# Changing a nanobody's side chains against a maturase-domain protein

The target is a group II intron maturase-specific domain-containing protein from Methanosarcina, or possibly one domain of it.

Target sequence: MILSKEWINSDRVEAVLDVVGLEFNKEKTYVGNAVNGFEFVGFYFQEIIDENGLERNIKIIPTEGSIEKVIEIIESIVSAEKSNFDDKNKNRAYNSIIKNISKVLDPWVNYYKHTDYAAGLERIEQSVNKRIKEFT

Starting nanobody: QVQLVESGGGLVQPGGSLRLSCAASRSLDKRYLMGWYRQAPGKERESVASHYLYGYLLYADSVKGRFTISRDNAKNTVYLQMNSLKPEDTAVYYCTTLNTRTGERSWGQGTQVTVSS

Predicted structure:
Amino acid sequence: MILSKEWINSDRVEAVLDVVGLEFNKEKTYVGNAVNGFEFVGFYFQEIIDENGLERNIKIIPTEGSIEKVIEIIESIVSAEKSNFDDKNKNRAYNSIIKNISKVLDPWVNYYKHTDYAAGLERIEQSVNKRIKEFT
Amino acid sequence: QVQLVESGGGLVQPGGSLRLSCAASRSLDKRYLMGWYRQAPGKERESVASHYLYGYLLYADSVKGRFTISRDNAKNTVYLQMNSLKPEDTAVYYCTTLNTRTGERSWGQGTQVTVSS
């Protein structure tokens, strides 16, 4: 199966793959079924046509699995600090949670920085904020 | 209820290495978090290394690059490899688990690590 050369040579696809240390071999370009969507190394690639039906583009977002995994890791960090919580150390526990969440989120954002990751990040932040409210 | 038994503590010179082991009384699936805390005299207990869901690892800044946590599910055991030990690492080290389904946390009785010249 062969994809359009225009899709494969997209500057956005190259920027995403560069983050993971991959590069295109333009003579032996990897070909996937982008019309139906596919996953590769934590990215979801989907060919789309703009709202006017005139241009082909590529939506690149974090996979559902990546979003779900990072949410579960963050929830487990919060659970671990809640199990050590008492009134005397509440502020220290809160600061530890924020620090450890940043250690998880910062690499995740850097990994997806060239993708359309805003919706995925919003889901992660909503889950974090809900858990932090329950803690405080 | 999970019972945890630590071993491997002792006296070591600065720059030396120790490997702590923590055996759990039953098989723990991947929904159990495991980790190591330590408490030095006159200080509060602090997290040292944690093994979270999906094998995500976190370390205290003071031990990053020197300590390694690992988990052997076949043996129901978590390890802490401690390299390049410093006098500041002197503490009682506690193994801990957290059942993420119930919130139940278990602690070992602790093992003394002393780093002294």

The site is mostly helical, covering target residues K69 to N84 and R92 to V104. The nanobody's CDR2 loop lies against target I73, I77 and V104, CDR1 reaches E72 and S76, and CDR3 meets S79, A80 and S83. In the binder's framework, E44 forms a salt bridge with target R92, and D61 pairs with target K99 and K103.

Numbering runs sequentially along each chain, with no antibody scheme. Every structure and outcome here is computed, and none comes from a measurement. Each trial changes the running best, initially the starting nanobody, and is compared with it.

## Trial 1: L98Y

Problem: What happens when tyrosine replaces this CDR3 leucine?

Solution: Computed binding goes up, and L98Y is carried forward. Leucine rests on target S79 and A80, while tyrosine covers both and reaches S83. The longer side chain probably helps by covering more of the helix, although neighboring contacts also shift.

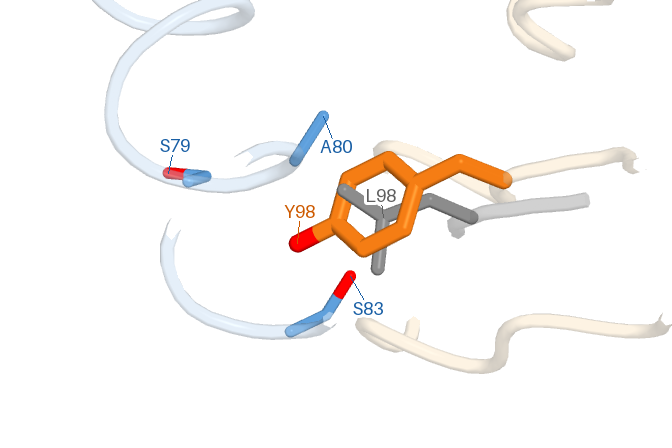
L98Y beside target S79, A80 and S83, with the old side chain gray, the new one orange and target residues blue. The close-ups each come from a single predicted structure, whose polar contacts are dashed; the text follows the consensus of the predictions, so the two can differ.

## Trial 2: L53W and Y98W

Problem: How does the binder fare with tryptophan at both positions?

Solution: The calculation strongly disfavors the pair. Binder L53 normally touches target E72 and S76, and Y98 lies farther along that helix, but the variant cannot be placed reliably. Excess bulk at either position is a plausible cause.

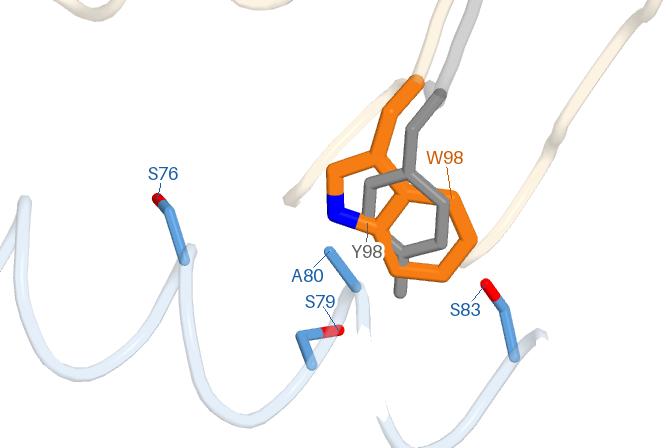
Y98W with target S76, S79, A80 and S83.

## Trial 3: R31Y

Problem: What does trading a CDR1 arginine for tyrosine do?

Solution: Computed binding holds about level, so R31 stays. Its salt bridge with target E72 disappears, and tyrosine finds no lasting contact. The bridge seems dispensable here, perhaps because water competes for exposed charges.

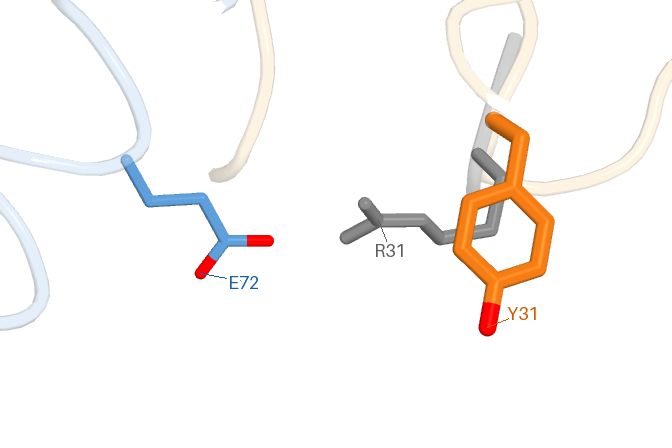
R31Y with target E72.

## Trial 4: L33F

Problem: How does phenylalanine compare with leucine at this CDR1 position?

Solution: Computed binding goes down, and the change is dropped. Leucine sits against target S76, whereas phenylalanine makes no consistent target contact. Binder R105 also stops nestling against target N84. A rigid ring may fit this space poorly.

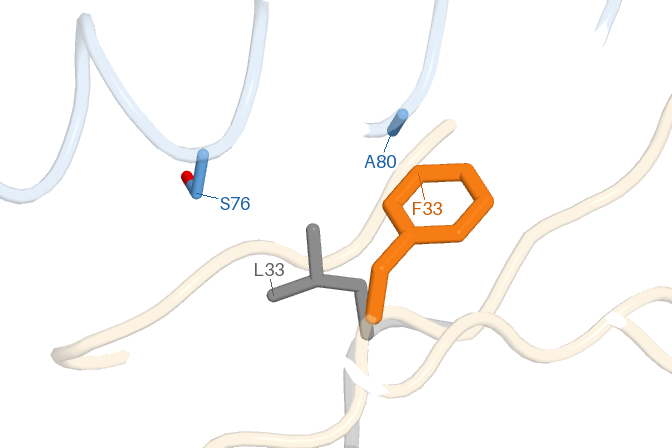
L33F near target S76 and A80.

## Trial 5: Y54H and G55D

Problem: What follows from placing histidine and aspartate side by side in CDR2?

Solution: The calculation favors the pair, which joins the running best. Like tyrosine, histidine lies against target K69, E72 and I73 and hydrogen-bonds to E72. Neither residue at binder position 55 steadily touches the target. Binder Y52 and L58 regain contacts with target S76 and I77, respectively, that lapse in trial 1. The loop may settle better, but neither change can take sole credit.

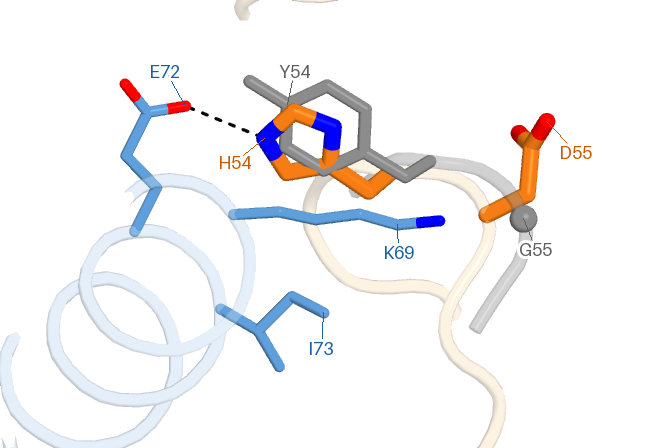
Y54H and G55D with target K69, E72 and I73.

## Trial 6: L33M and Y52H

Problem: What do methionine in CDR1 and another histidine in CDR2 do together?

Solution: Predicted binding hardly moves, and neither is kept. Binder position 33 shifts from target S76 to A80. H52 preserves tyrosine's contacts with target S76 and I77 and adds a hydrogen bond to S76. Losses elsewhere, including binder R105's hydrogen bond to target N84, may cancel the gain.

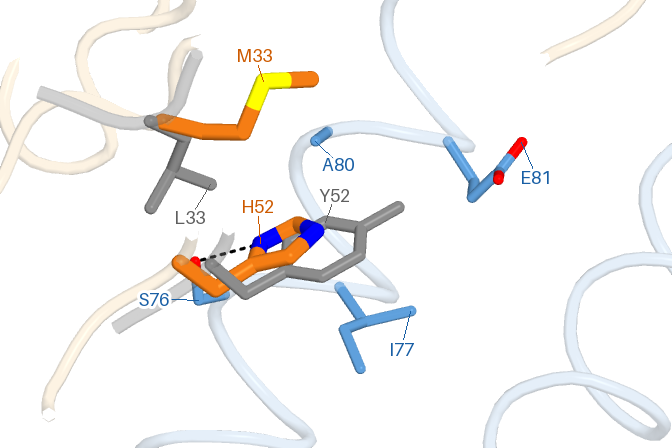
L33M and Y52H with target S76, I77, A80 and E81.

## Trial 7: L53Y and Y56M

Problem: What if CDR2 gains a ring at 53 and gives one up at 56?

Solution: The calculation shows no real preference, so the running best stands. Y53 retains contact with target E72 and S76, and its backbone hydrogen-bonds to S76. M56 still covers hydrophobic target I73 and V104 but lacks tyrosine's bond to the K103 backbone. This may be an even trade.

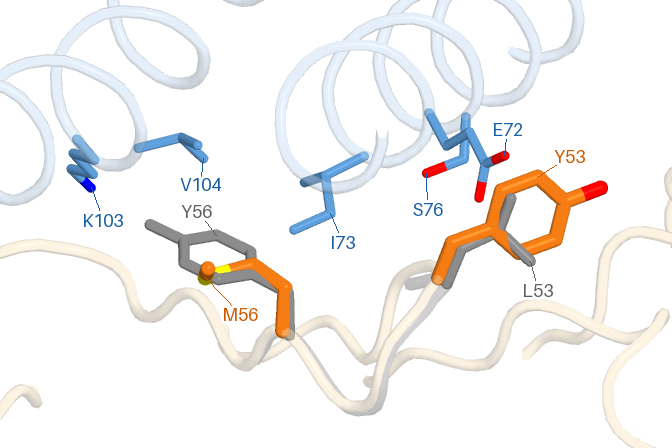
L53Y and Y56M with target E72, I73, S76, K103 and V104.

## Trial 8: L33S and Y52K

Problem: How do serine at 33 and lysine at 52 fare?

Solution: Computed binding falls sharply, and no dependable arrangement of the complex emerges. The original side chains cover target S76 and I77. Shrinking one and charging the other probably sacrifices nonpolar contact, though their effects cannot be separated.

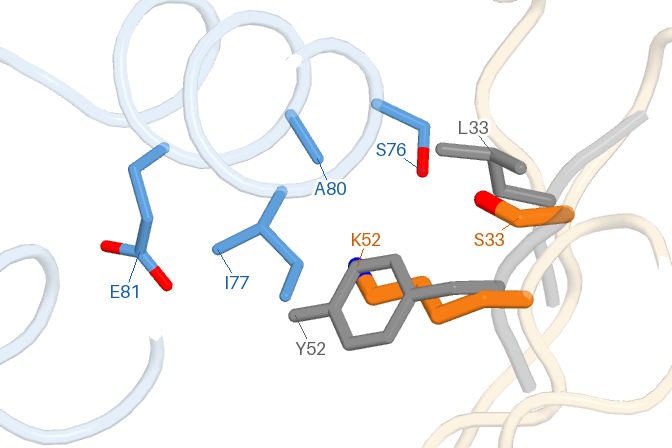
L33S and Y52K overlaid on the earlier design's pose, with target S76, I77, A80 and E81.

## Trial 9: L33Y and Y52V

Problem: What if tyrosine goes to 33 and valine takes its place at 52?

Solution: This pair is disfavored by the calculation. Y33 touches target A80 instead of S76, while V52 only grazes target I73, S76 and I77. Binder L53 and H54 also lose packing against target E72. Valine may be too short to replace the ring.

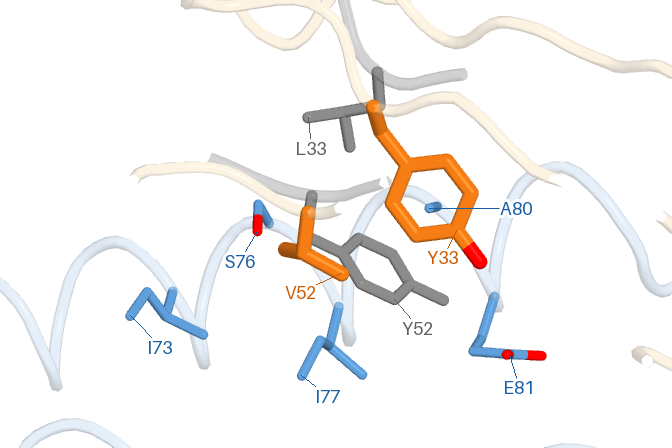
L33Y and Y52V with target I73, S76, I77, A80 and E81.

## Trial 10: L33H and H54Q

Problem: What comes of histidine at 33 with glutamine at 54?

Solution: Predicted binding drops a long way. The changes put a polar ring beside target S76 and remove the ring lying on K69, E72 and I73. The variant's placement is too uncertain for contacts to explain the loss.

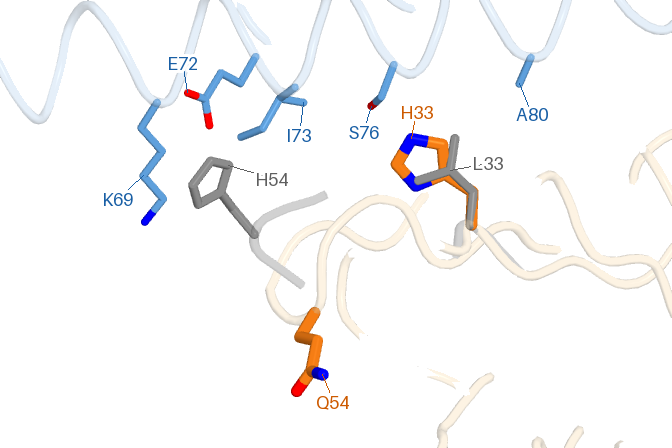
L33H and H54Q overlaid on the earlier design's pose, with target K69, E72, I73, S76 and A80.

## Trial 11: H54Y and Y98L

Problem: What happens when both positions return to their starting residues?

Solution: Computed binding goes down steeply. Y54 makes the same contacts as histidine, while L98 loses target S83, a small difference for so large a drop. Only G55D remains from the earlier changes, so it apparently cannot sustain the gains alone.

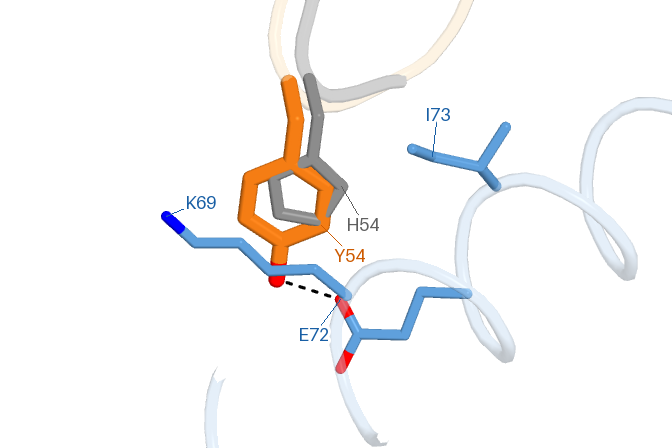
H54Y with target K69, E72 and I73.

## Trial 12: R105Q

Problem: How does neutral glutamine compare with this CDR3 arginine?

Solution: The two are about equal in the calculation, and R105 remains. Glutamine keeps the hydrogen bonds to target S83 and N84, losing the bond to the A80 backbone and the packing against N84. Hydrogen bonding may matter more here than charge.

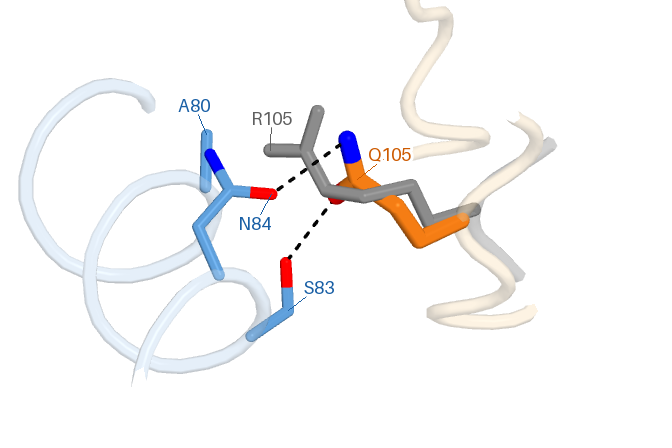
R105Q with target A80, S83 and N84.

## Trial 13: Y52R and Y59R

Problem: What if arginines replace these CDR2 tyrosines?

Solution: The pair is heavily disfavored by the calculation, which yields no trustworthy pose. Beforehand, binder Y52 lies on target S76 and I77, while Y59 merely brushes target K103. As in trial 8, a long, positive side chain at 52 is a suspect, but it is never tested alone.

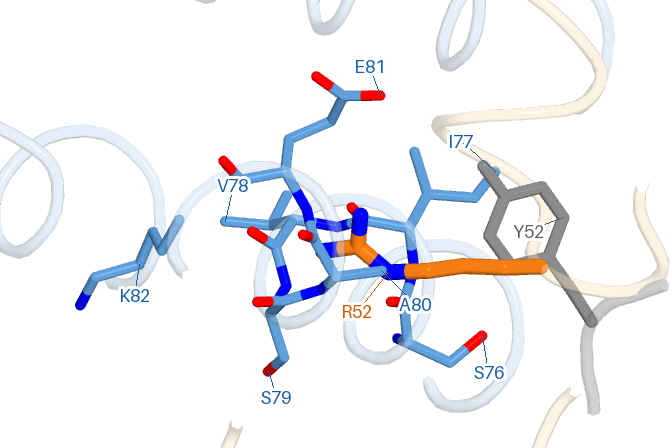
Y52R overlaid on the earlier design's pose, with target S76 through K82.

## Trial 14: L33F and H54Y

Problem: How does phenylalanine at 33 combine with tyrosine at 54?

Solution: A large fall in computed binding follows. F33 meets target A80 instead of S76, and Y54 keeps histidine's contacts, but binder R105 lets go of target N84. The fall exceeds that of L33F alone on an earlier design, hinting that histidine suits position 54 better when D55 is present.

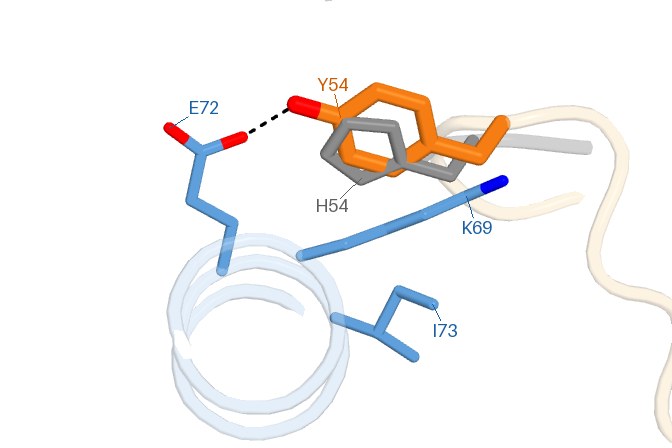
H54Y beside target K69, E72 and I73.

## Trial 15: Y52H and H54L

Problem: What results from histidine at 52 and leucine at 54?

Solution: Predicted binding is far weaker, with no reliable structure to inspect. Leucine's side chain cannot reproduce histidine's hydrogen bond to target E72. Since Y52H is tolerated alongside L33M in trial 6, suspicion falls on H54L or the combination.

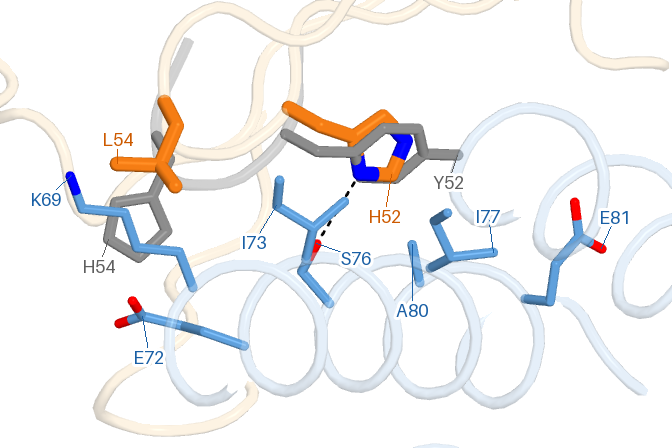
Y52H and H54L overlaid on the earlier design's pose, with target K69, E72, I73, S76, I77, A80 and E81.

## Trial 16: L53M and Y98H

Problem: How do methionine in CDR2 and histidine in CDR3 fare?

Solution: Computed binding is essentially unchanged, so neither is adopted. H98 covers target S79, A80 and S83 as tyrosine does and hydrogen-bonds to both serines. M53 leaves target E72 but gains a backbone bond to S76. The new bonds may only repay the cost of displacing water and losing other contacts.

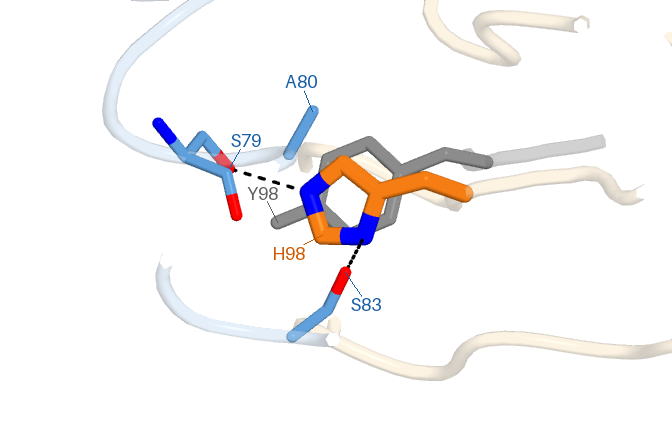
Y98H with target S79, A80 and S83.

## Trial 17: Y59S

Problem: What does shrinking this CDR2 tyrosine to serine do?

Solution: The calculation registers little difference, and Y59 stays. Tyrosine's glancing contact with target K103 gives way to a hydrogen bond from serine's backbone. That bond needs no particular side chain, which suggests the ring contributes little.

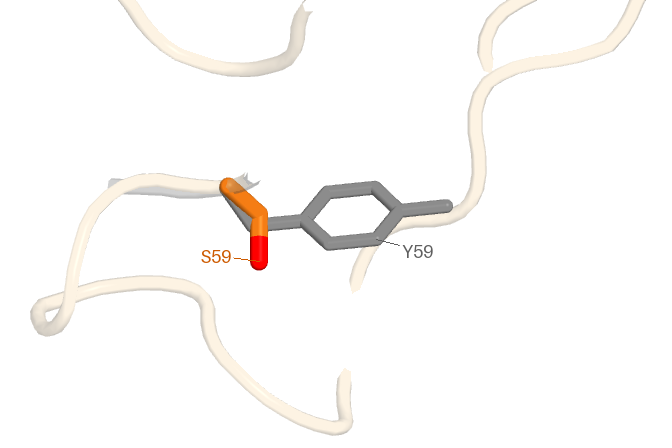
Y59S on the binder.

## Trial 18: L33V

Problem: How does the shorter, branched valine compare with leucine at 33?

Solution: Computed binding goes up, and L33V is kept. Valine rests against target A80 instead of S76, and binder R31 regains its salt bridge with target E72. Larger residues also reach A80 in paired changes without a benefit, so valine's compact shape may matter more than that contact itself.

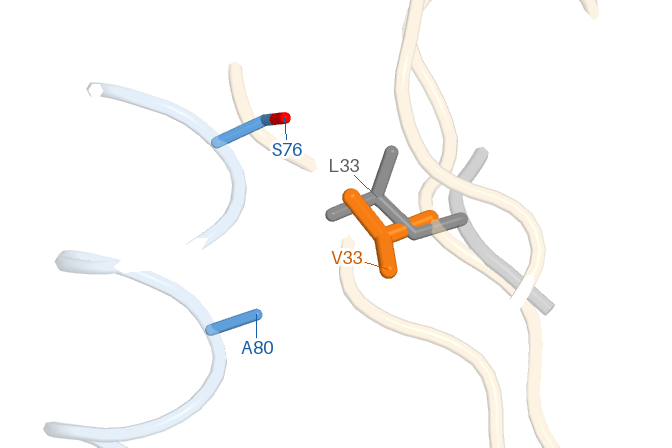
L33V with target S76 and A80.

## The resulting design

The overall best carries L33V, Y54H, G55D and L98Y. The calculation favors it by a wide margin over the start, with moderate confidence in the predicted interface.

Final sequence: QVQLVESGGGLVQPGGSLRLSCAASRSLDKRYVMGWYRQAPGKERESVASHYLHDYLLYADSVKGRFTISRDNAKNTVYLQMNSLKPEDTAVYYCTTYNTRTGERSWGQGTQVTVSS

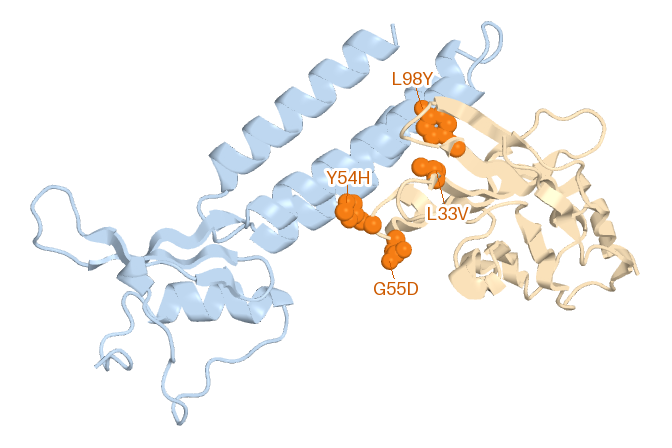
The final complex, with the target pale blue, the binder pale orange and side chains that differ from the start as orange spheres.

## What this target wants from a binder

The predictions favor rings along the target helix from K69 to N84. Binder Y52 covers target S76 and I77 and, in the final design, hydrogen-bonds to E81. Binder H54, introduced with D55, covers target K69 and I73 and bonds to E72. At binder position 98, tyrosine is preferred to leucine, apparently for its reach to target S83. Position 33 does best with compact, nonpolar valine.

Around this core, binder Y56 supplies hydrophobic surface for target I73 and V104, and arginine or glutamine at 105 bonds to target S83 and N84. The binder's acidic E44 and D61 meet the target's positive charges, though neither is varied. Binder positions 31 and 59 appear more forgiving.

The predictions argue against phenylalanine at binder position 33. Less certainly, because the changes come in pairs, they disfavor a short or positively charged residue at 52, glutamine or leucine at 54, and tryptophans at 53 and 98 together. Extra hydrogen bonds do not reliably raise computed binding here, and a well-fitting shape seems to count for more.